The target is an acetyltransferase (GNAT) domain protein from Caproicibacter.

Target sequence: MNFRYQYSLSVADYLRLRKAVGWKSVSERQARAAVEHSDYLVSAEADGRAVASARLVSDGGTVFYIADVMVDPAYQGGGVGKTMVSMILAQVRAMLEDGEMVRVNLMAAVGREPFYEKQGFVRHPSDQFGAGMSYTIEK

Starting minibinder: SEAEILAQLTPTEQRIVKRLARQTVRKGADPEEMFEKFRPIIGGLNPSPETIALYLELYDIYLAQFRAQ

Folding the sequences together gives this model.
């Protein structure tokens, strides 16, 4: 199966991918914001539709966060997730000037930690950093 | 026009081209050499010749804008 990669993702495909991977729904406004305001977004197309995507939330300076690494279950195991993450990391490297260093963070889905570790991501807590922290707000 | 070009490109494409133009001006680099050096990053998804032309048009627009600043 060959995937076509592109720098776009429709709101409908974003919402469908979230459902396909079993995540909570978000509002159409939230989906539109995610698709339109990511510093970098890549999707993989197969069978005439987007079947995978990943995005970078960043200020271009010191905060770089990979979000929504989603691969439709029917298309998992083909290396598309690794490819998209590699594309994002290459883009971050291209943003840097000589002598600069940044960390690129993400929150792995439960059970996906080995996938990221094989690509060089470090599990937290570590010797240098404590656990990741989250705070839920509902309105 | 700039608006017509932007309407044909995704936000990610727009950001990549804008950053390249900013780097070109900051470094005083030759625009043609700079664009070709980074072509794999902006065109690494195998874009059509028509899309590459849009990247170049937008790139030239941003170069002019950053040089005027």
């Amino acid at each position: 199966m060959n995937f076509r990669y592109q720098y776009s993702l429709s709101v409908a495909d974003y919402l469908r991918l979230r459902k396909a991977v079993g995540w909570k729904s978000v509002s159409e406004r939230q989906a539109r914001a995610a698709v339109e305001h990511s510093d970098y977004l890549v999707s993989a197309e197969a069978d005439g539709r987007a079947v995978a995507s990943a995005r970078l939330v960043s200020d271009g300076g010191t905060v770089f966060y990979i979000a929504d690494v989603m691969v439709d279950p029917a298309y998992q195991g083909g290396g598309v997730g690794k490819t998209m993450v590699s594309m994002i990391l290459a883009q971050v490297r291209a943003m840097l000037e000589d002598g600069e260093m940044v960390r690129v963070n993400l929150m792995a889905a439960v059970g996906r930690e080995p996938f990221y570790e094989k690509q060089g991501f470090v599990r937290h807590p570590s010797d240098q950093f404590g656990a990741g922290m989250s705070y839920t707000i509902e309105k | 026009s700039e608006a017509e070009i932007l309407a044909q490109l995704t936000p990610t494409e727009q950001r990549i081209v804008k950053r390249l133009a900013r780097q070109t001006v900051r470094k005083g680099a030759d625009p043609e050499e700079m664009f070709e050096k980074f072509r794999p990053i902006i065109g690494g998804l195998n874009p059509s010749p028509e899309t590459i032309a849009l990247y170049l048009e937008l790139y030239d627009i941003y170069l002019a804008q950053f040089r005027a600043q």

All structures and binding outcomes described here are computational predictions, and none has been measured.

## Variant 1: I16F

The mutation I16F, in the binder's second helix, is predicted to destabilize the complex relative to the starting design, which is the current lead. It exchanges a branched aliphatic side chain for a larger, rigid aromatic ring. Neither design can be placed reliably on the target, so no particular contact explains the loss.

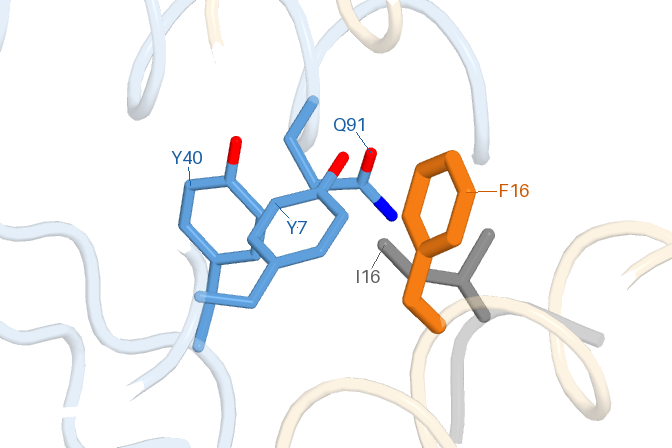
I16F with target Y7, Y40 and Q91, showing the old side chain in gray, the new one in orange and the target's residues in blue. Here and below, any dashes link polar atoms that lie close in one sampled model; only those that persist from model to model count as bonds in the text.

## Variant 2: R19N

One turn further along helix 2, R19N is predicted to destabilize the complex. Asparagine remains polar but has neither the positive charge nor the reach of arginine. Either property could matter, although the binder's placement is too uncertain to say which.

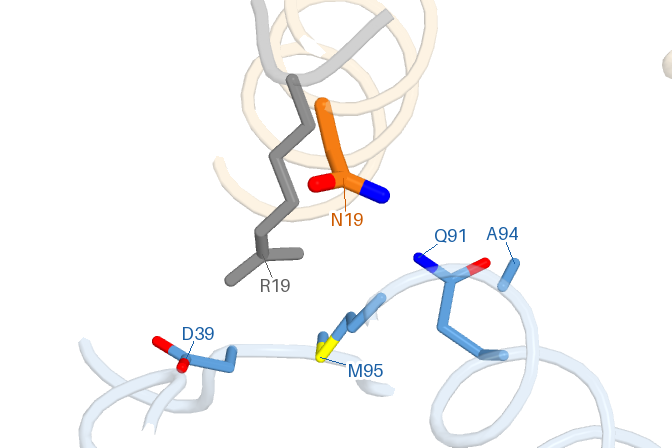
R19N, shown with target D39, Q91, A94 and M95.

## Variant 3: I16Y

With I16Y, the predicted complex is less stable than that of the current lead. There is no dependable model of the contacts. Since tyrosine and phenylalanine both fall short, a reasonable inference is that this helix 2 position accommodates an aromatic ring poorly, with or without a hydroxyl.

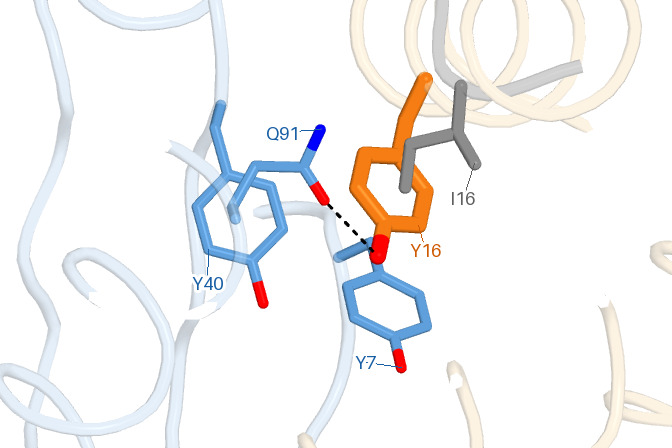
I16Y alongside target Y7, Y40 and Q91.

## Variant 4: L45Y

In the binder's third helix, L45Y is expected to destabilize the complex. Tyrosine is longer than leucine and adds a polar tip to a hydrophobic position. The extra bulk may be unwelcome, but the binding geometry is unresolved both before and after the mutation.

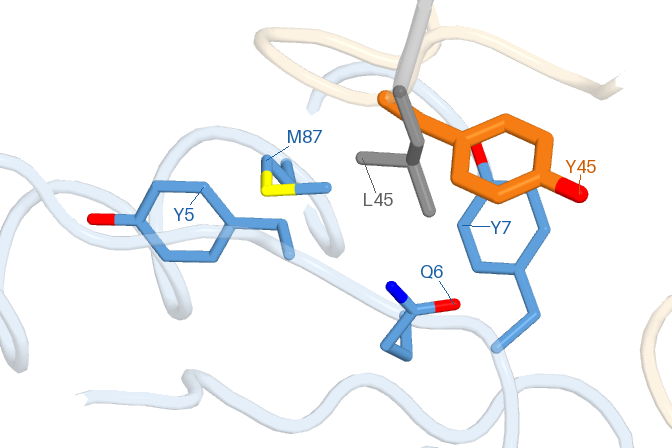
L45Y with target Y5, Q6, Y7 and M87.

## Variant 5: R15L

R15L, in helix 2, is predicted to destabilize the complex. Leucine suits a helix well, but its side chain carries no charge and cannot donate hydrogen bonds. The result hints at a use for arginine's polar end, though no partner can be assigned from these models.

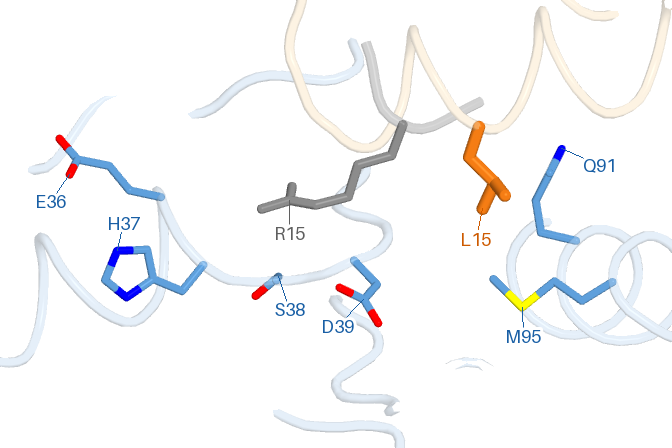
R15L with target E36, H37, S38, D39, Q91 and M95.

## Variant 6: L45I

The prediction for L45I is a less stable complex. Isoleucine has the same size and much the same hydrophobicity as leucine, but it branches closer to the backbone. Shape may therefore matter at this helix 3 position, although there are no trustworthy contacts to show how.

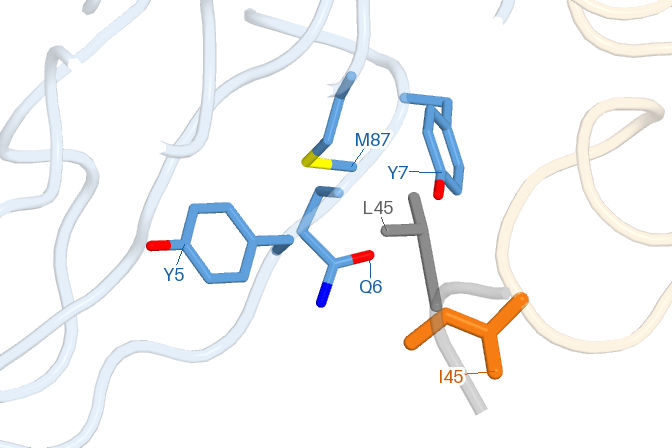
L45I, shown with target Y5, Q6, Y7 and M87.

## Variant 7: T12V

Near the start of helix 2, T12V is predicted to destabilize the complex. Valine closely matches threonine in shape, with a methyl group in place of the hydroxyl. The comparison suggests that the hydroxyl is useful, even though neither design settles convincingly on the target.

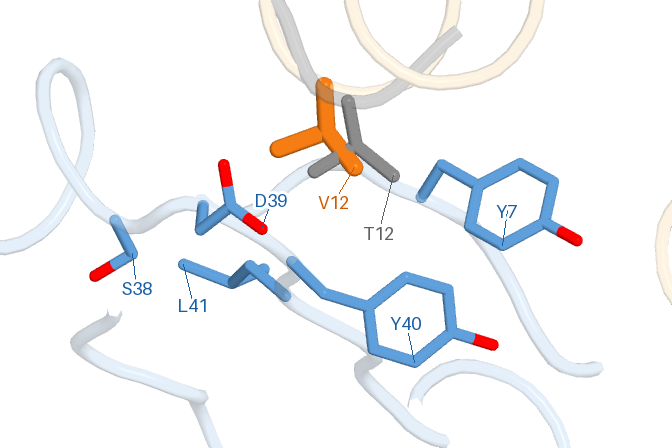
T12V with target Y7, S38, D39, Y40 and L41.

## Variant 8: I16M

I16M leaves the predicted stability of the complex essentially unchanged, and the starting design remains the current lead. The binder's placement is still uncertain. Methionine is hydrophobic and flexible, which may explain why it is tolerated where the aromatic residues are not.

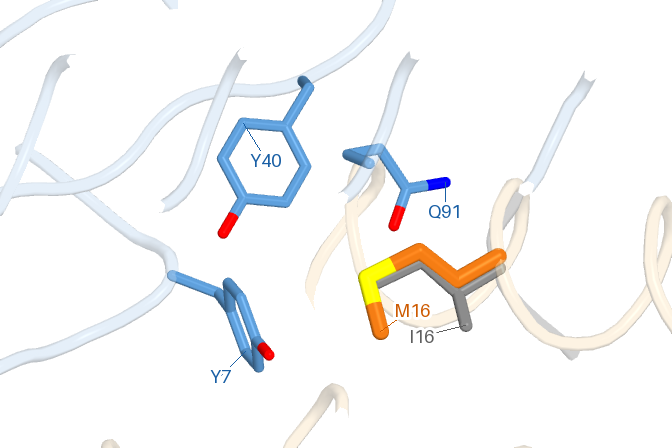
I16M alongside target Y7, Y40 and Q91.

## Variant 9: R15S

R15S is predicted to destabilize the complex. Unlike leucine, serine can form side-chain hydrogen bonds, but only close to its own backbone. With no reliable contacts to inspect, the tentative lesson is that polarity alone does not replace arginine.

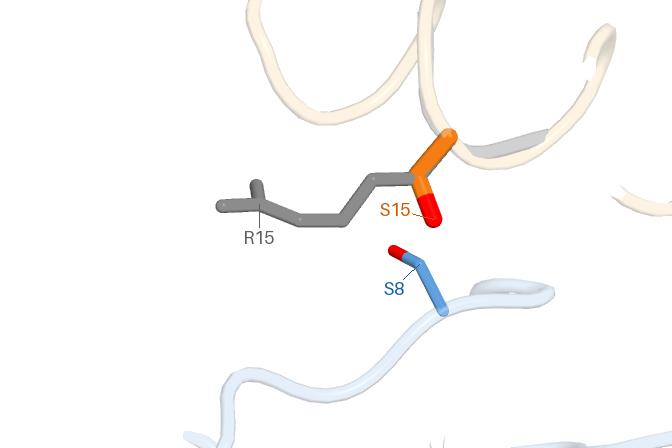
R15S with target S8, the old binder superimposed on the new pose.

## Variant 10: R15Q

With R15Q, the complex is expected to lose stability. Glutamine reaches further than serine and can donate hydrogen bonds, yet it is neutral and shorter than arginine. The geometry remains unresolved, but the substitutions together point to a need for arginine's length, its charge or both.

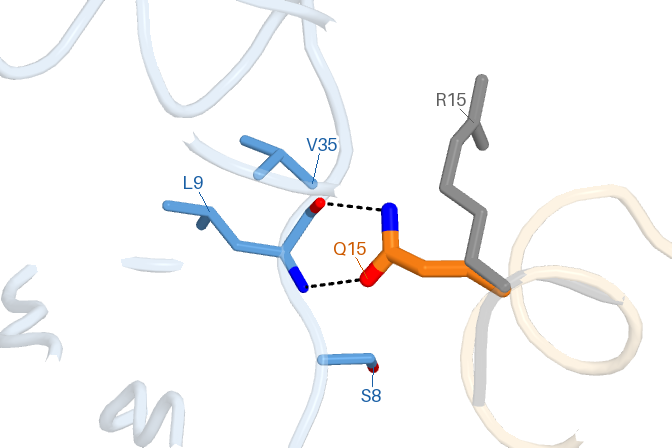
R15Q with target S8, L9 and V35, the old binder superimposed on the new pose.

## Variant 11: T12A

The mutation T12A is predicted to destabilize the complex. Alanine generally favors helices, but like valine it lacks a hydroxyl. That shared absence is a plausible reason for both results, although these uncertain models cannot confirm it.

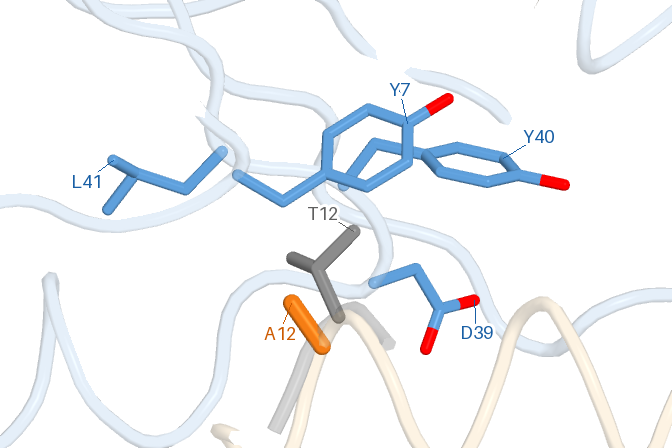
T12A, shown with target Y7, D39, Y40 and L41.

## Variant 12: I41P

In helix 3, I41P lowers the predicted stability of the complex. Proline offers less hydrophobic surface than isoleucine and lacks the backbone NH used in helical hydrogen bonding. Either could contribute, and neither design has a placement firm enough to distinguish them.

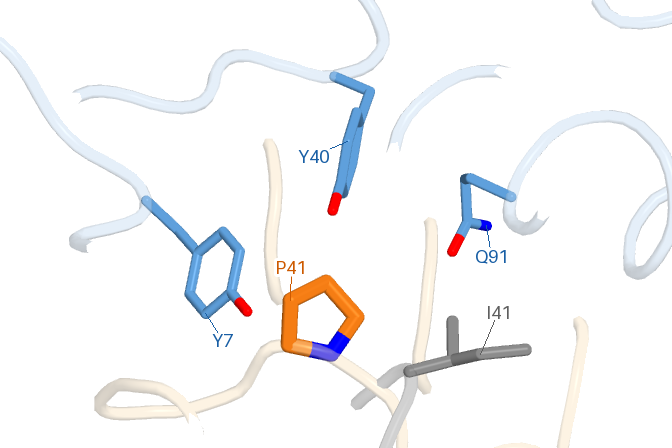
I41P with target Y7, Y40 and Q91, the old binder overlaid on the new pose.

## Variant 13: I41L

I41L is predicted to stabilize the complex. This variant becomes the current lead, differing from the start by this mutation alone.

The binder now has a well-defined position on the target, with its L41 resting against A90 and A94 of a target helix. Alanines leave a shallow nonpolar surface that a larger aliphatic side chain can cover. Leucine branches further from the backbone than isoleucine and may fit that surface better. It also favors helices more than isoleucine, and far more than proline, so a steadier helix 3 could contribute.

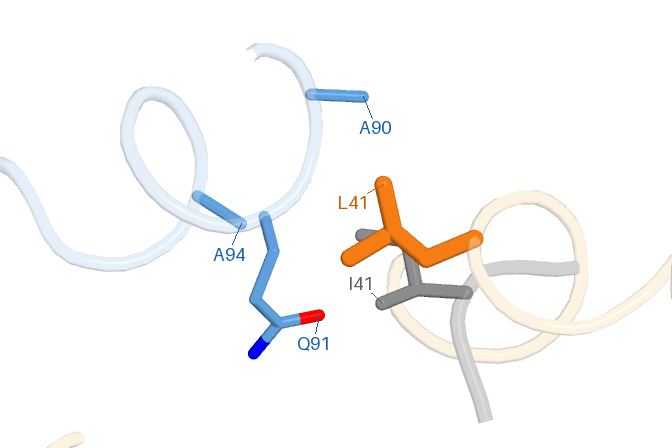
I41L with target A90, Q91 and A94.

## Variant 14: R15E

Made on the lead carrying I41L, R15E is predicted to destabilize the complex severely. In the current lead, binder R15 hydrogen-bonds to the backbone of target E36 and S38 and lies against H37 and D39. With glutamate, the binder no longer has a reliable placement.

Arginine can donate hydrogen bonds to backbone carbonyls, which a charged glutamate side chain cannot do. The mutation would also bring negative charge close to the target's acidic E36 and D39. A need for a long, positive donor would account for the leucine, serine and glutamine results as well.

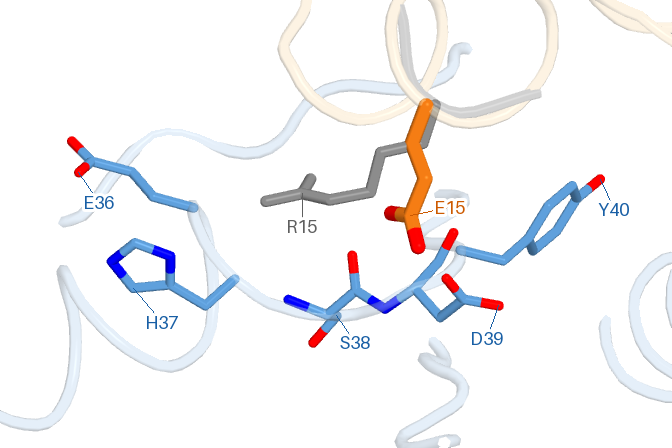
R15E with target E36, H37, S38, D39 and Y40, the variant overlaid on the earlier design's pose.

## Variant 15: Q23A

Further along helix 2, Q23A is expected to destabilize the complex. Binder Q23 forms hydrogen bonds with the backbone of target A94 and M95, while the alanine variant cannot be positioned with confidence. These target residues lie at the end of a helix, where carbonyls often lack partners within the helix. Glutamine's amide probably satisfies them in a way that a methyl group cannot.

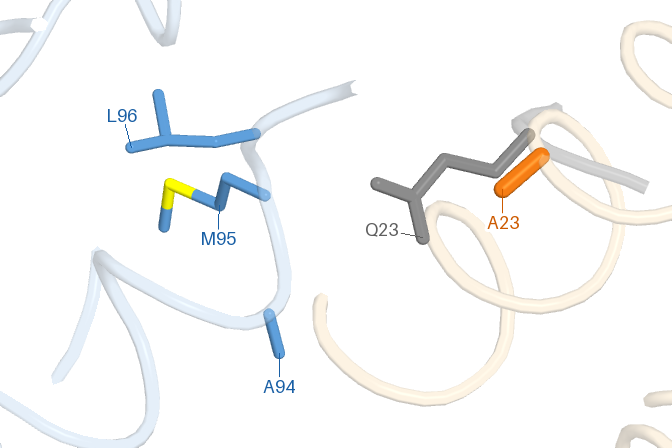
Q23A alongside target A94, M95 and L96.

## Variant 16: I16M

I16M, this time in the presence of I41L, is predicted to stabilize the complex. The current lead becomes I16M/I41L.

Binder I16 touches target Y7 and Y40, and M16 keeps those contacts while extending to target Q91. Its longer, unbranched side chain and polarizable sulfur plausibly let it follow the aromatic surfaces and still reach the neighboring helix. The same mutation is neutral in the starting design, which suggests that the extra reach pays off only once the binder is well seated. A neutral mutation can thus be worth retesting after the background changes.

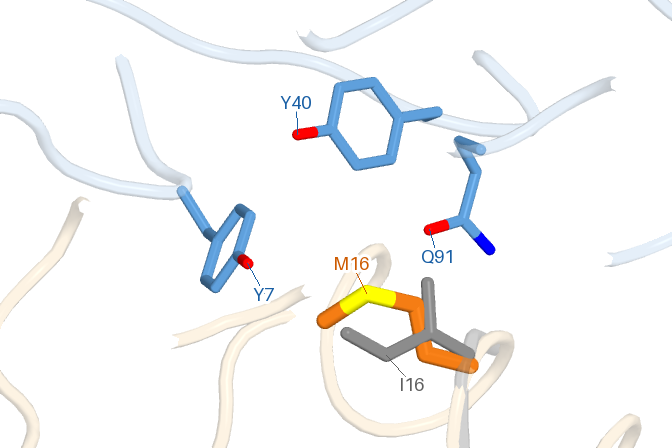
I16M, shown with target Y7, Y40 and Q91.

## Variant 17: T12P

For T12P, the prediction is a large destabilization of the complex. Binder T12 sits against target Y7 and Y40 and hydrogen-bonds to the backbone of the target's own L41. The proline variant has no clear binding geometry.

Threonine appears to do two jobs here, providing a compact packing surface and a hydroxyl for hydrogen bonding. Valine, alanine and proline all lack that hydroxyl, and all fare worse. Proline may additionally constrain the backbone near the start of helix 2.

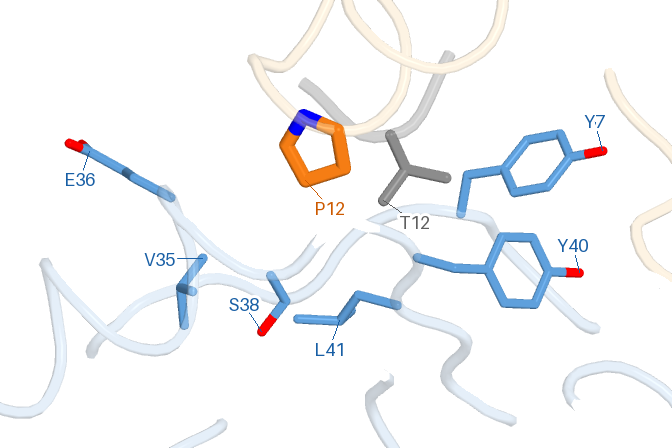
T12P with target Y7, V35, E36, S38, Y40 and L41.

## Variant 18: M16Q

M16Q is predicted to destabilize the complex greatly. Methionine's packing against target Y7, Y40 and Q91 gives way to an uncertain placement of the binder. Glutamine is similar in length and flexibility, so the likely problem is its polar amide, which is costly to remove from water. Together with the isoleucine and aromatic results, this suggests that position 16 needs a nonpolar side chain without a bulky ring.

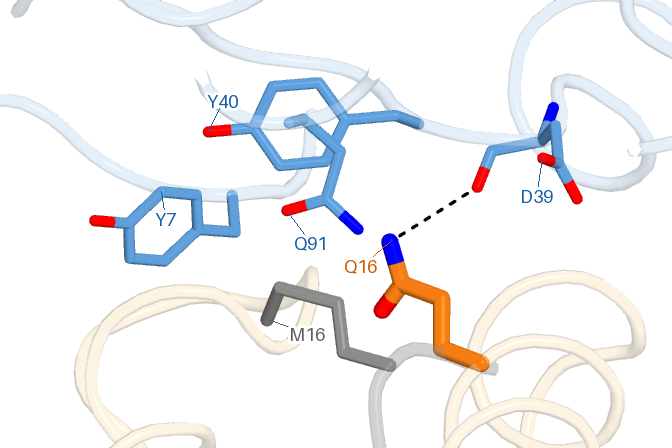
M16Q alongside target Y7, D39, Y40 and Q91.

## Variant 19: L45V

In helix 3, L45V is predicted to stabilize the complex greatly, and it joins I16M/I41L in the current lead. Valine contacts target Y5, Q6 and Y7, just as leucine does. The new contact is a helical turn away, where binder L41 now also meets target Q91.

The smaller side chain may let helix 3 settle closer to the target. This would fit the losses with tyrosine and isoleucine, neither of which reduces bulk, although those were tested in the starting design. The contacts alone do not fully explain so large a gain.

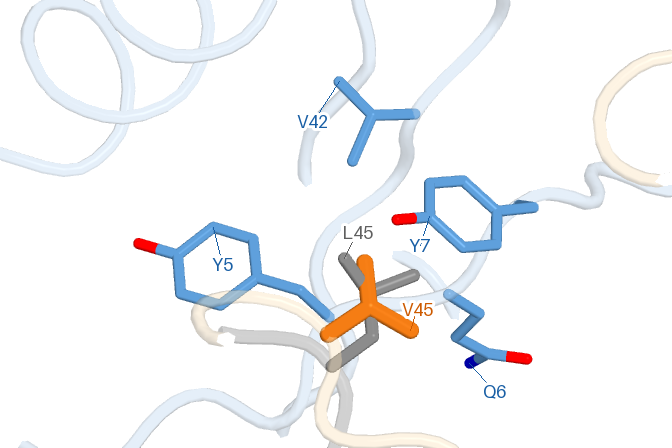
L45V with target Y5, Q6, Y7 and V42.

## The resulting design

The best design is I16M/I41L/L45V. Its interface is modelled with confidence, and its complex is predicted to be far more stable than that of the starting design.

Final sequence: SEAEILAQLTPTEQRMVKRLARQTVRKGADPEEMFEKFRPLIGGVNPSPETIALYLELYDIYLAQFRAQ

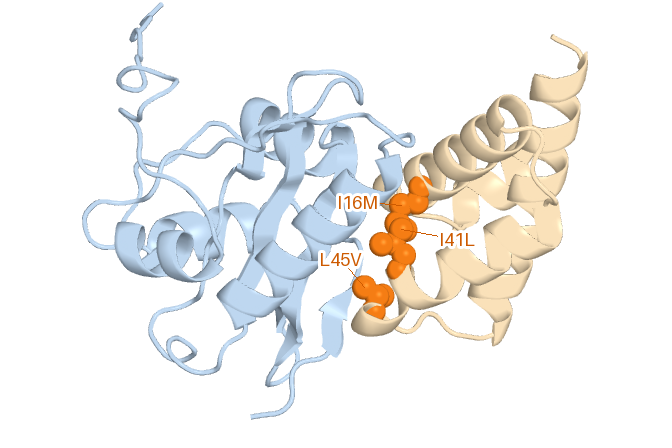
The whole final complex, with the target in pale blue, the binder in pale orange and the side chains that differ from the start as orange spheres.

## What the target wants from a binder

The predictions favor closely fitted nonpolar packing around target Y7 and Y40 and on the adjacent target helix. At binder position 16 they prefer flexible methionine, which spans those tyrosines and Q91. In helix 3 they prefer leucine at 41, over target A90, Q91 and A94, and compact valine at 45, against target Y5, Q6 and Y7. Binder T10, E13 and I42 also gather around target Y7, with T10 hydrogen-bonding to its backbone, though these positions are untested.

Along helix 2, the predictions favor polar residues that can engage the target's backbone: a small hydroxyl-bearing threonine at 12 for target L41, a long, positive arginine at 15 for E36 and S38, and a glutamine amide at 23 for A94. Binder R19 forms a salt bridge with target D39 and touches M95, which may explain the cost of R19N. Binder R26 pairs with target E97, although no variant tests its contribution.

The changes to avoid, according to these predictions, are aromatic rings or a polar amide at 16, proline at 12 or 41, and side chains bulkier than valine at 45. They also disfavor removing the hydroxyl at 12 or the amide at 23, and replacing the arginines at 15 and 19, with a particularly heavy penalty for negative charge at 15.